Mutating a minibinder against a B30.2/SPRY domain-containing protein

The target is a B30.2/SPRY domain-containing protein from Neognathae.

Target sequence: MLNKFNSLFFFFFLPPSSPANVMLDPETAHPRLILSEDQKSVRWTDAEQDLPPTTPQRFDASSCVLGYQGFTLGSHYWEVEVARGRTWALGVARRSVPRKGWIRFQPEKGIWAMGRCRSGYRAFTSPVTTLPAPGETGRVRVALDYGGGQVAFYLDEREPPVFTFQKASFGGESVFPFFWVGRGSHLRLCP

Starting binder sequence: MSEYENLSDPEFVRFMLRKVDEFLERKRRRGEDENIEEDFEKEADKYDIFDDFLDFLLKELRKRR

Backbone model:
């Protein structure tokens, strides 16, 4: 078990990663997003019935949602299954990330994310970075190293990561799992 | 590299709405009125925008058509 994930890292300067039990926060969810009862999955809906009330924390234009738990230290990872859909994004966001209006995803806005756009896979750097990702992906791991200022993304358990944000500055804020869910998409947090 | 990369979010929204207007003007000048939305979607691909914002732009395009 040790040599499968961390044998080389155990001997060098990488801190141990801890799995995070990420749950989605319905108070932040855009009104078009339906969360499962266990708060582990999110999907887009065309129906606007019984829209939740607008609050300061709720995204009102960009179809985003945050995880409930924020991190201020340590190294954490979680995995997301792309159960359905061709457009989505995921990563981390600072507590102060804008909630209102259309948001472009940029580290300067407190968002460190990758995703699949209509035109292919992207890391949301400034300017955006095109990623060499083959075809469909079913599972993305997000690995956060708060102290080291890194956010890394792994596709379908492959090494090396498809992209790593280096020297991320979180400004002493909590960072939260971050999700954008496109039309027809359904994302699920893995156990 | 692009004229829009350093824009604030509100400035980027205005930039994209201007692109809608420019697109429609080109279509009107050419007398083209088929596949308008599909053609705009293709032109918009280079901006790496998300489907929800694209849906917003298409609604604006329909209003201005």

All structures and binding effects here come from computation, not measurement.

The first variant puts P10E and F12M into the binder's first helix, and much weaker binding is computed. P10 has no steady target contact, while F12 lies against target R104. The variant has no reliably modelled pose. Losing an aromatic ring beside the arginine may matter, but the two mutations cannot be separated here.

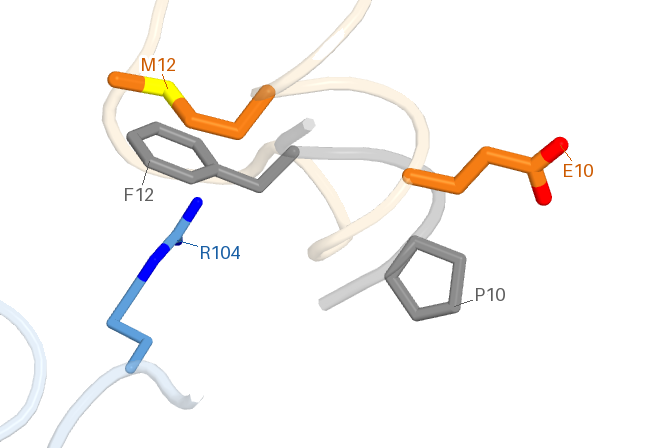
F12M and P10E with target R104, showing old side chains in gray, new ones in orange and target residues in blue. In every panel, a dashed line is a polar contact in that particular model; only those that persist from model to model count as bonds in the text.

There is reason to expect that E5L, in the binder's N-terminal loop, makes binding weaker than in the starting design. The glutamate rests on target P127, whereas the leucine only grazes target R122. The binder shifts, and its D9 loses packing with target I103 and a salt bridge to target K109.

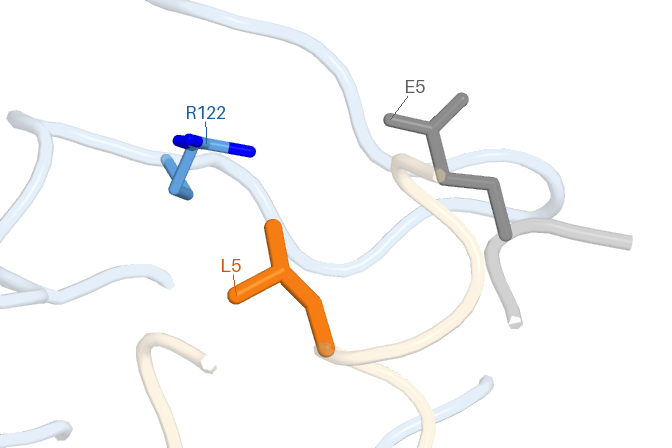
E5L with target R122, the old binder overlaid on the new pose.

If the starting binder is given D9Q and F50D, it is predicted to bind far worse. Binder D9, in the first helix, touches target I103, hydrogen-bonds to the backbone of target R104 and forms salt bridges with R104 and K109. Binder loop residue F50 sits against target A89, F105, F124 and W180. No dependable pose remains. Removing a charge from a basic patch and adding one to a hydrophobic patch could each be costly.

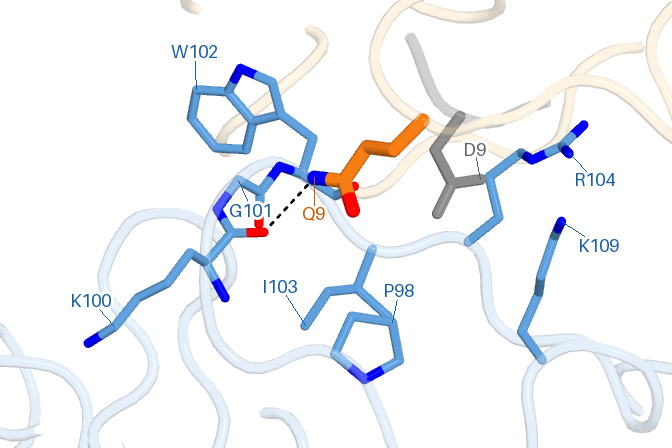
D9Q with target residues including W102, I103, R104 and K109.

Once V13T and F50M are introduced into the starting design, the modelled interaction strengthens greatly. In the first helix, V13 packs against target W102, which the more polar threonine only brushes. M50 keeps target F105, F124 and W180 and trades A89 for C117. Its flexible side chain may fit this aromatic patch better than a rigid ring, though this variant alone cannot assign the credit. Both mutations enter the running best.

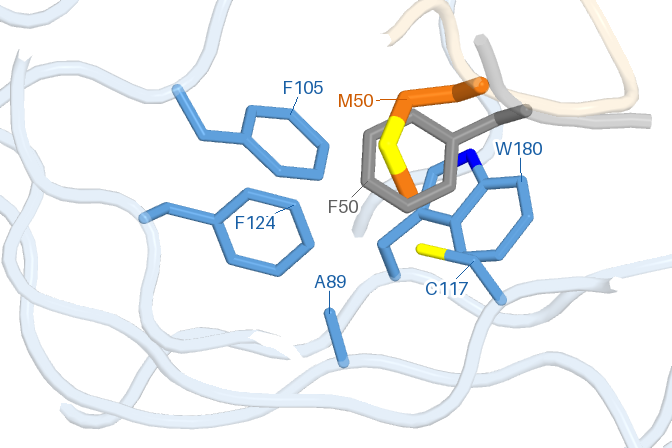
F50M with target A89, F105, C117, F124 and W180.

With E5L added to this new running best, predicted binding deteriorates sharply. E5 only skims target R104, Q106 and P127, and the leucine holds no steady contact. The pose moves, and binder Y4 and L7 lose their backbone hydrogen bonds to target R104, so the cost appears to be indirect.

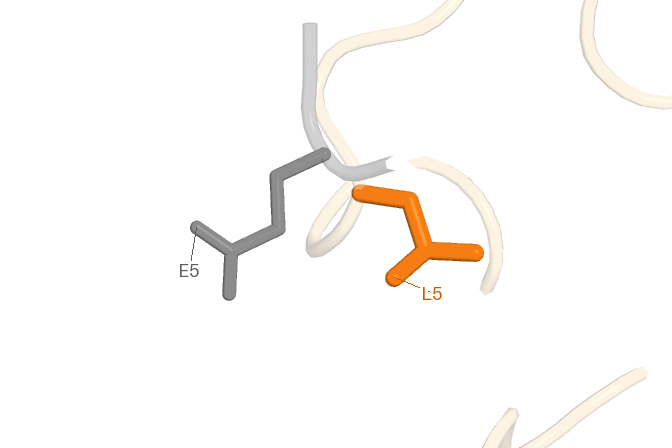
E5L, with the old binder overlaid on the new pose.

For D9N, the computation gives much weaker binding. Asparagine is about the size of aspartate but neutral. It hydrogen-bonds to the backbone of target W102 and leans on R104, but the salt bridges to target R104 and K109 are gone and the binder shifts. This suggests that the site needs the charge itself.

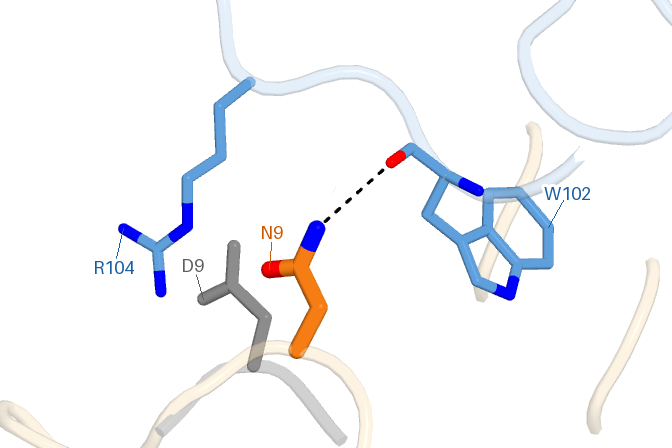
D9N with target W102 and R104, the old binder overlaid on the new pose.

D52S, in the binder's third helix, is expected to make binding far weaker. The aspartate hydrogen-bonds to the backbone and side chain of target S63 and to target W180, while nestling against W102 and W180. With serine, the binder cannot be placed with confidence. A short hydroxyl side chain probably cannot span these partners as the carboxylate does.

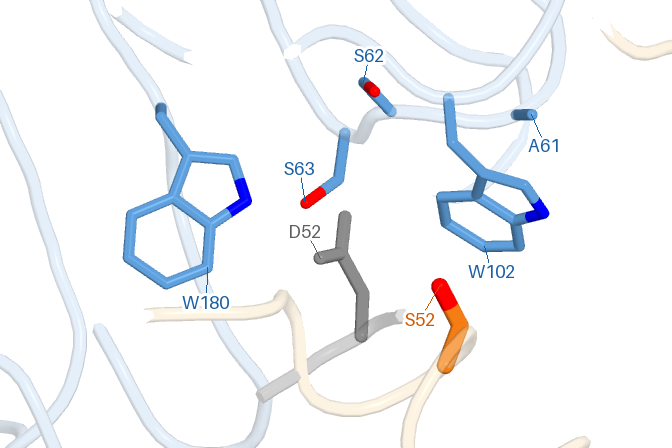
D52S with target A61, S62, S63, W102 and W180.

Given K59R in its third helix, the binder is predicted to bind better. Neither lysine nor arginine contacts the target steadily, so no direct contact explains the gain. Nearby, binder D51 gains packing with target C117 and a hydrogen bond to the backbone of target R118, and binder D55 moves its salt bridge from target R183 to R118. K59R joins V13T and F50M in the running best.

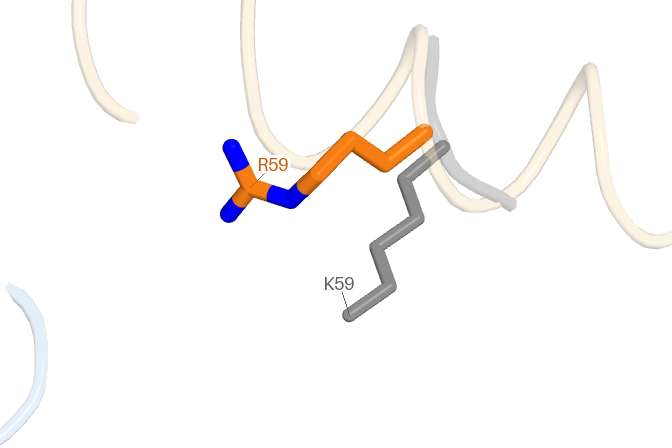
K59R on the binder.

Once L7Y and D55Y are introduced, the computed interaction weakens greatly. Loop residue L7 makes a backbone hydrogen bond to target R104, while Y7 merely grazes target P98 and R99. In the third helix, neutral Y55 gives up the salt bridge to target R118 and finds no steady partner. The pose shifts and binder D9 loses its bonds to target R104. Either mutation could be responsible.

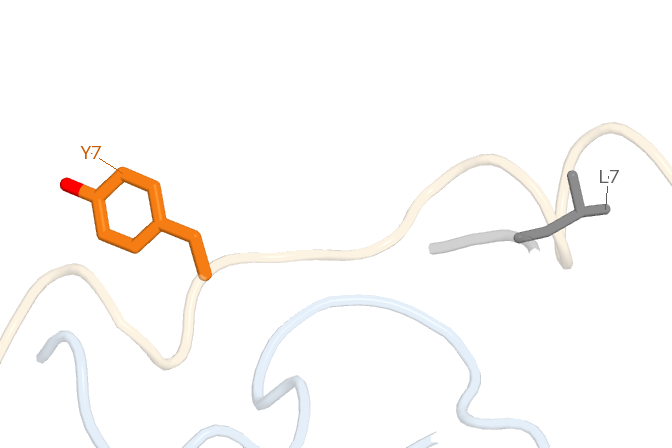
L7Y, with the old binder overlaid on the new pose.

After D9N, now in the presence of binder R59, predicted binding again deteriorates sharply. The asparagine scarcely reaches target R104, and in the shifted pose binder F12 also leaves that arginine. Binder E41 and D45 gain salt bridges to target R183 and R118, respectively, which apparently do not compensate.

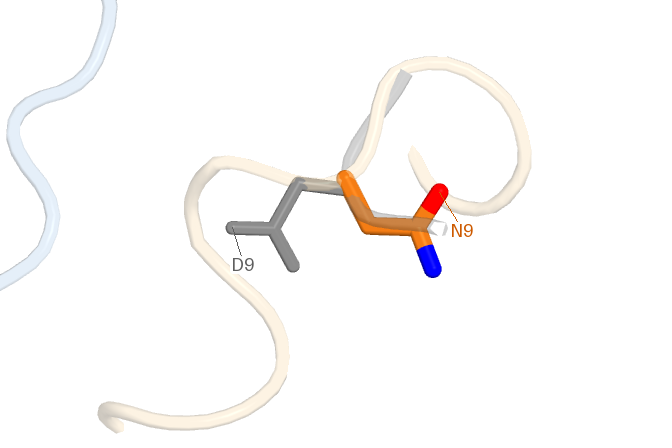
D9N, with the old binder overlaid on the new pose.

For E5L on the same running best, much weaker binding is computed. The position itself loses only a glancing contact with target R104, but the binder moves and its D9 parts from target I103 and K109. The glutamate may help orient the loop toward this basic region, although its own contacts do not explain so large an effect.

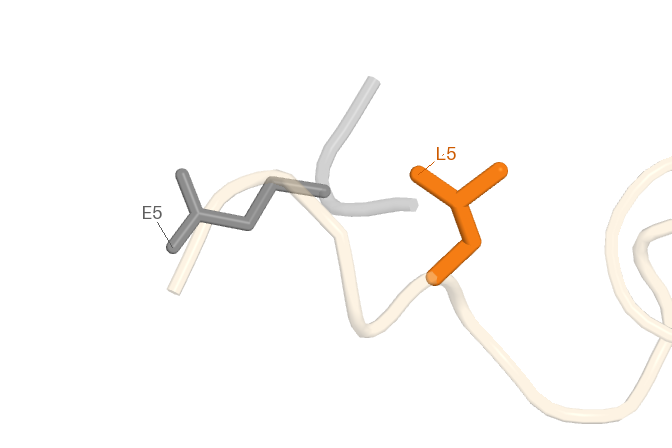
E5L, with the old binder superimposed on the new pose.

There is reason to expect that M50F, which restores the original loop residue, makes binding far weaker. Both side chains rest against target F105, F124 and W180, so their partners alone do not explain the difference. Neighbouring binder D51, however, loses its packing with target C117 and its hydrogen bond to the backbone of target R118, perhaps because the rigid ring seats the loop differently. Since binder T13 stays in place, this variant isolates position 50 and suggests that methionine contributes to the earlier paired gain.

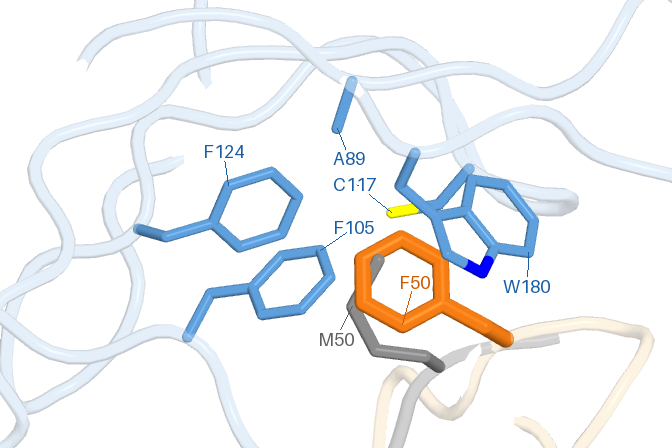
M50F with target A89, F105, C117, F124 and W180.

If the binder is given D48G, in the loop before the third helix, it is expected to bind far worse. The aspartate forms a salt bridge with target R122 and touches V128. Glycine instead makes a backbone-to-backbone hydrogen bond with target F105. In the new pose, binder D45 takes over target R122, but binder L7 and D9 lose their hydrogen bonds to target R104. D48 may therefore help hold the whole binder in register.

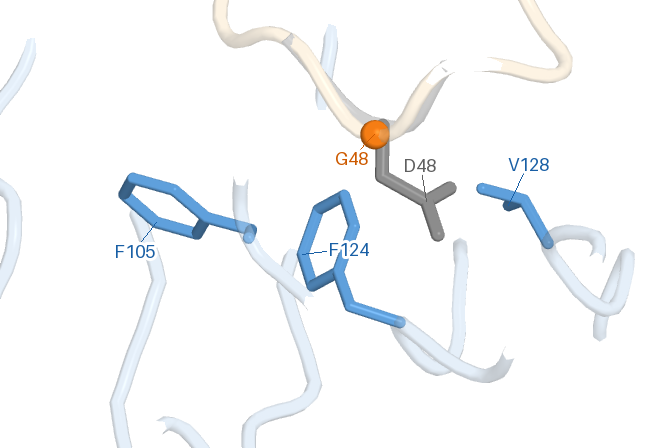
D48G with target F105, F124 and V128, the old binder overlaid on the new pose.

Once L54M is introduced into the third helix, the modelled interaction persists about unaltered. Leucine and methionine each only brush target R118, so this peripheral position seems to accept either hydrophobic side chain. The salt bridges from binder D48 to target R122 and from binder D51 to target R118 drop out without evident cost, which suggests that the D48G penalty involves more than one lost bridge. The running best keeps leucine.

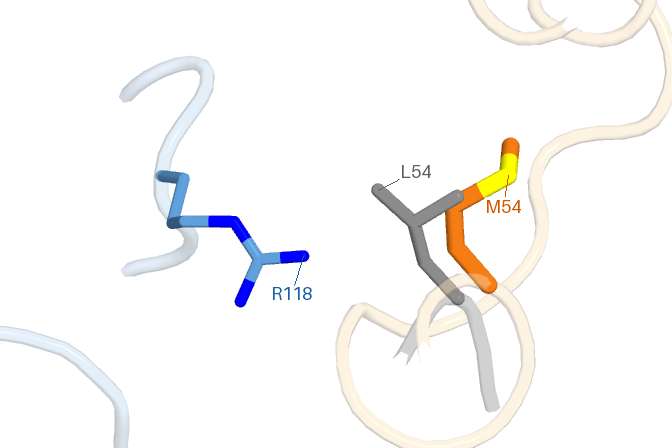
L54M with target R118.

After E5L and D9N together, predicted binding deteriorates greatly. Neither new residue holds a steady contact, so the links from binder D9 to target I103, R104 and K109 are all gone. As the pose moves, binder L7 and F12 also let go of target R104. Removing two negative charges probably leaves little to draw this end of the binder to the basic patch.

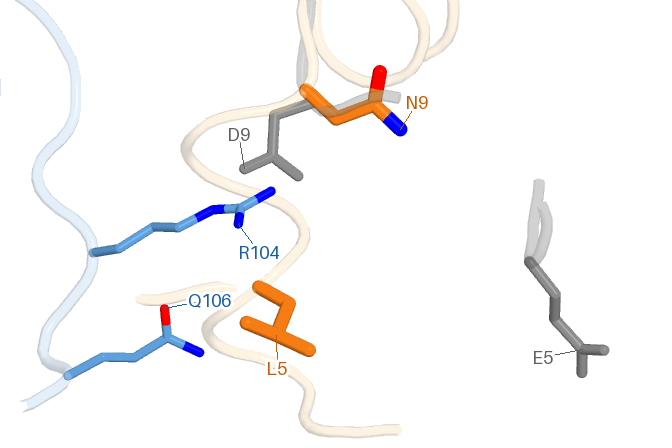
D9N and E5L with target R104 and Q106, the old binder overlaid on the new pose.

For E5L combined with D48G, the computation gives much weaker binding. The leucine loses the glutamate's light touch on target R104, and the glycine again exchanges target R122 and V128 for a backbone hydrogen bond with target F105. The binder shifts, and its L7 and D9 lose their hydrogen bonds to target R104. These changes resemble those of D48G alone, although each mutation is unfavorable by itself.

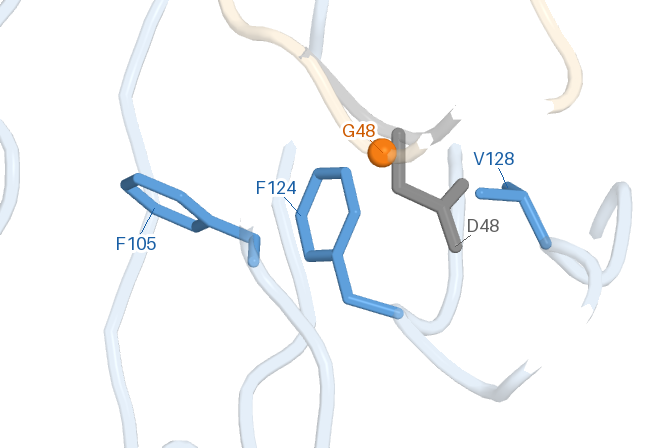
D48G with target F105, F124 and V128, the old binder superimposed on the new pose.

P10E on its own is expected to make binding weaker. Neither residue contacts the target steadily, so there is no direct explanation, though proline may help shape the start of the first helix beside binder D9. Elsewhere, the contacts that binder D51 and D55 gained with K59R are lost. P10E may thus share in the first variant's loss, but the different backgrounds leave the part played by F12M unresolved.

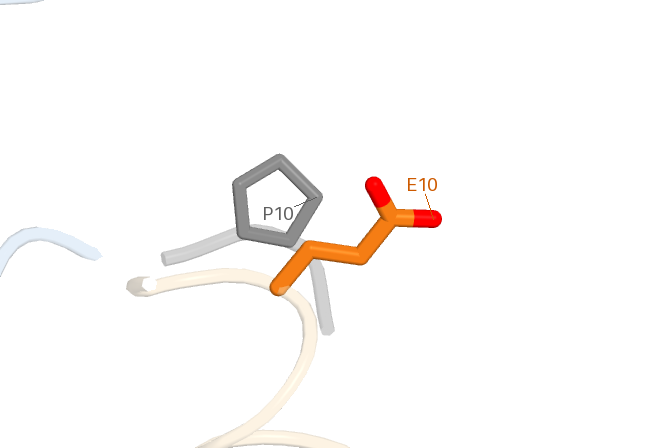
P10E on the binder.

The overall best design carries V13T, F50M and K59R. It is predicted to bind far better than the starting design, and its interface is modelled with confidence.

Final binder sequence: MSEYENLSDPEFTRFMLRKVDEFLERKRRRGEDENIEEDFEKEADKYDIMDDFLDFLLRELRKRR

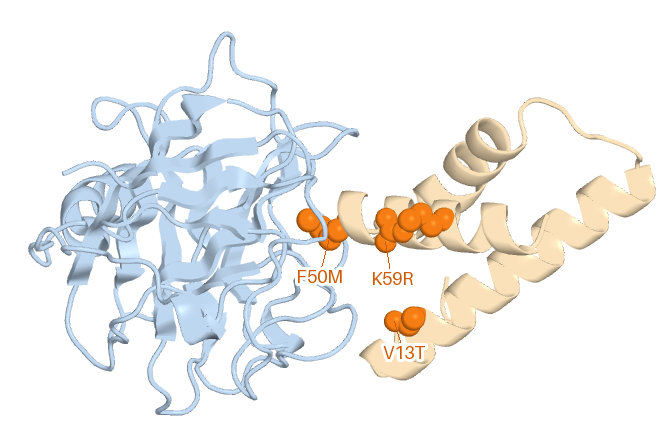
The final complex, with the target in pale blue, the binder in pale orange and the side chains of V13T, F50M and K59R as orange spheres.

Against this target, the predictions favor acidic side chains arranged around a hydrophobic anchor. At binder position 50, methionine is preferred to phenylalanine against target F105, F124 and W180. Aspartate is favored at position 9 for target R104 and K109, at 52 for target S63 and W180, and at 48 beside target R122 and V128. Binder D51 and D55 pair with target R118, binder F53 and F56 cover target W102, and binder F12 and the L7 backbone engage target R104, though none of these six is tested alone.

At the margins of the interface, the predictions favor glutamate at binder position 5, proline at 10 and arginine at 59, and accept leucine or methionine at 54. The separate value of T13 is unknown. They argue against neutralizing binder D9, shortening D48 or D52, or putting leucine at position 5, and against trusting new salt bridges that come with a pose shifted off its hold on target R104.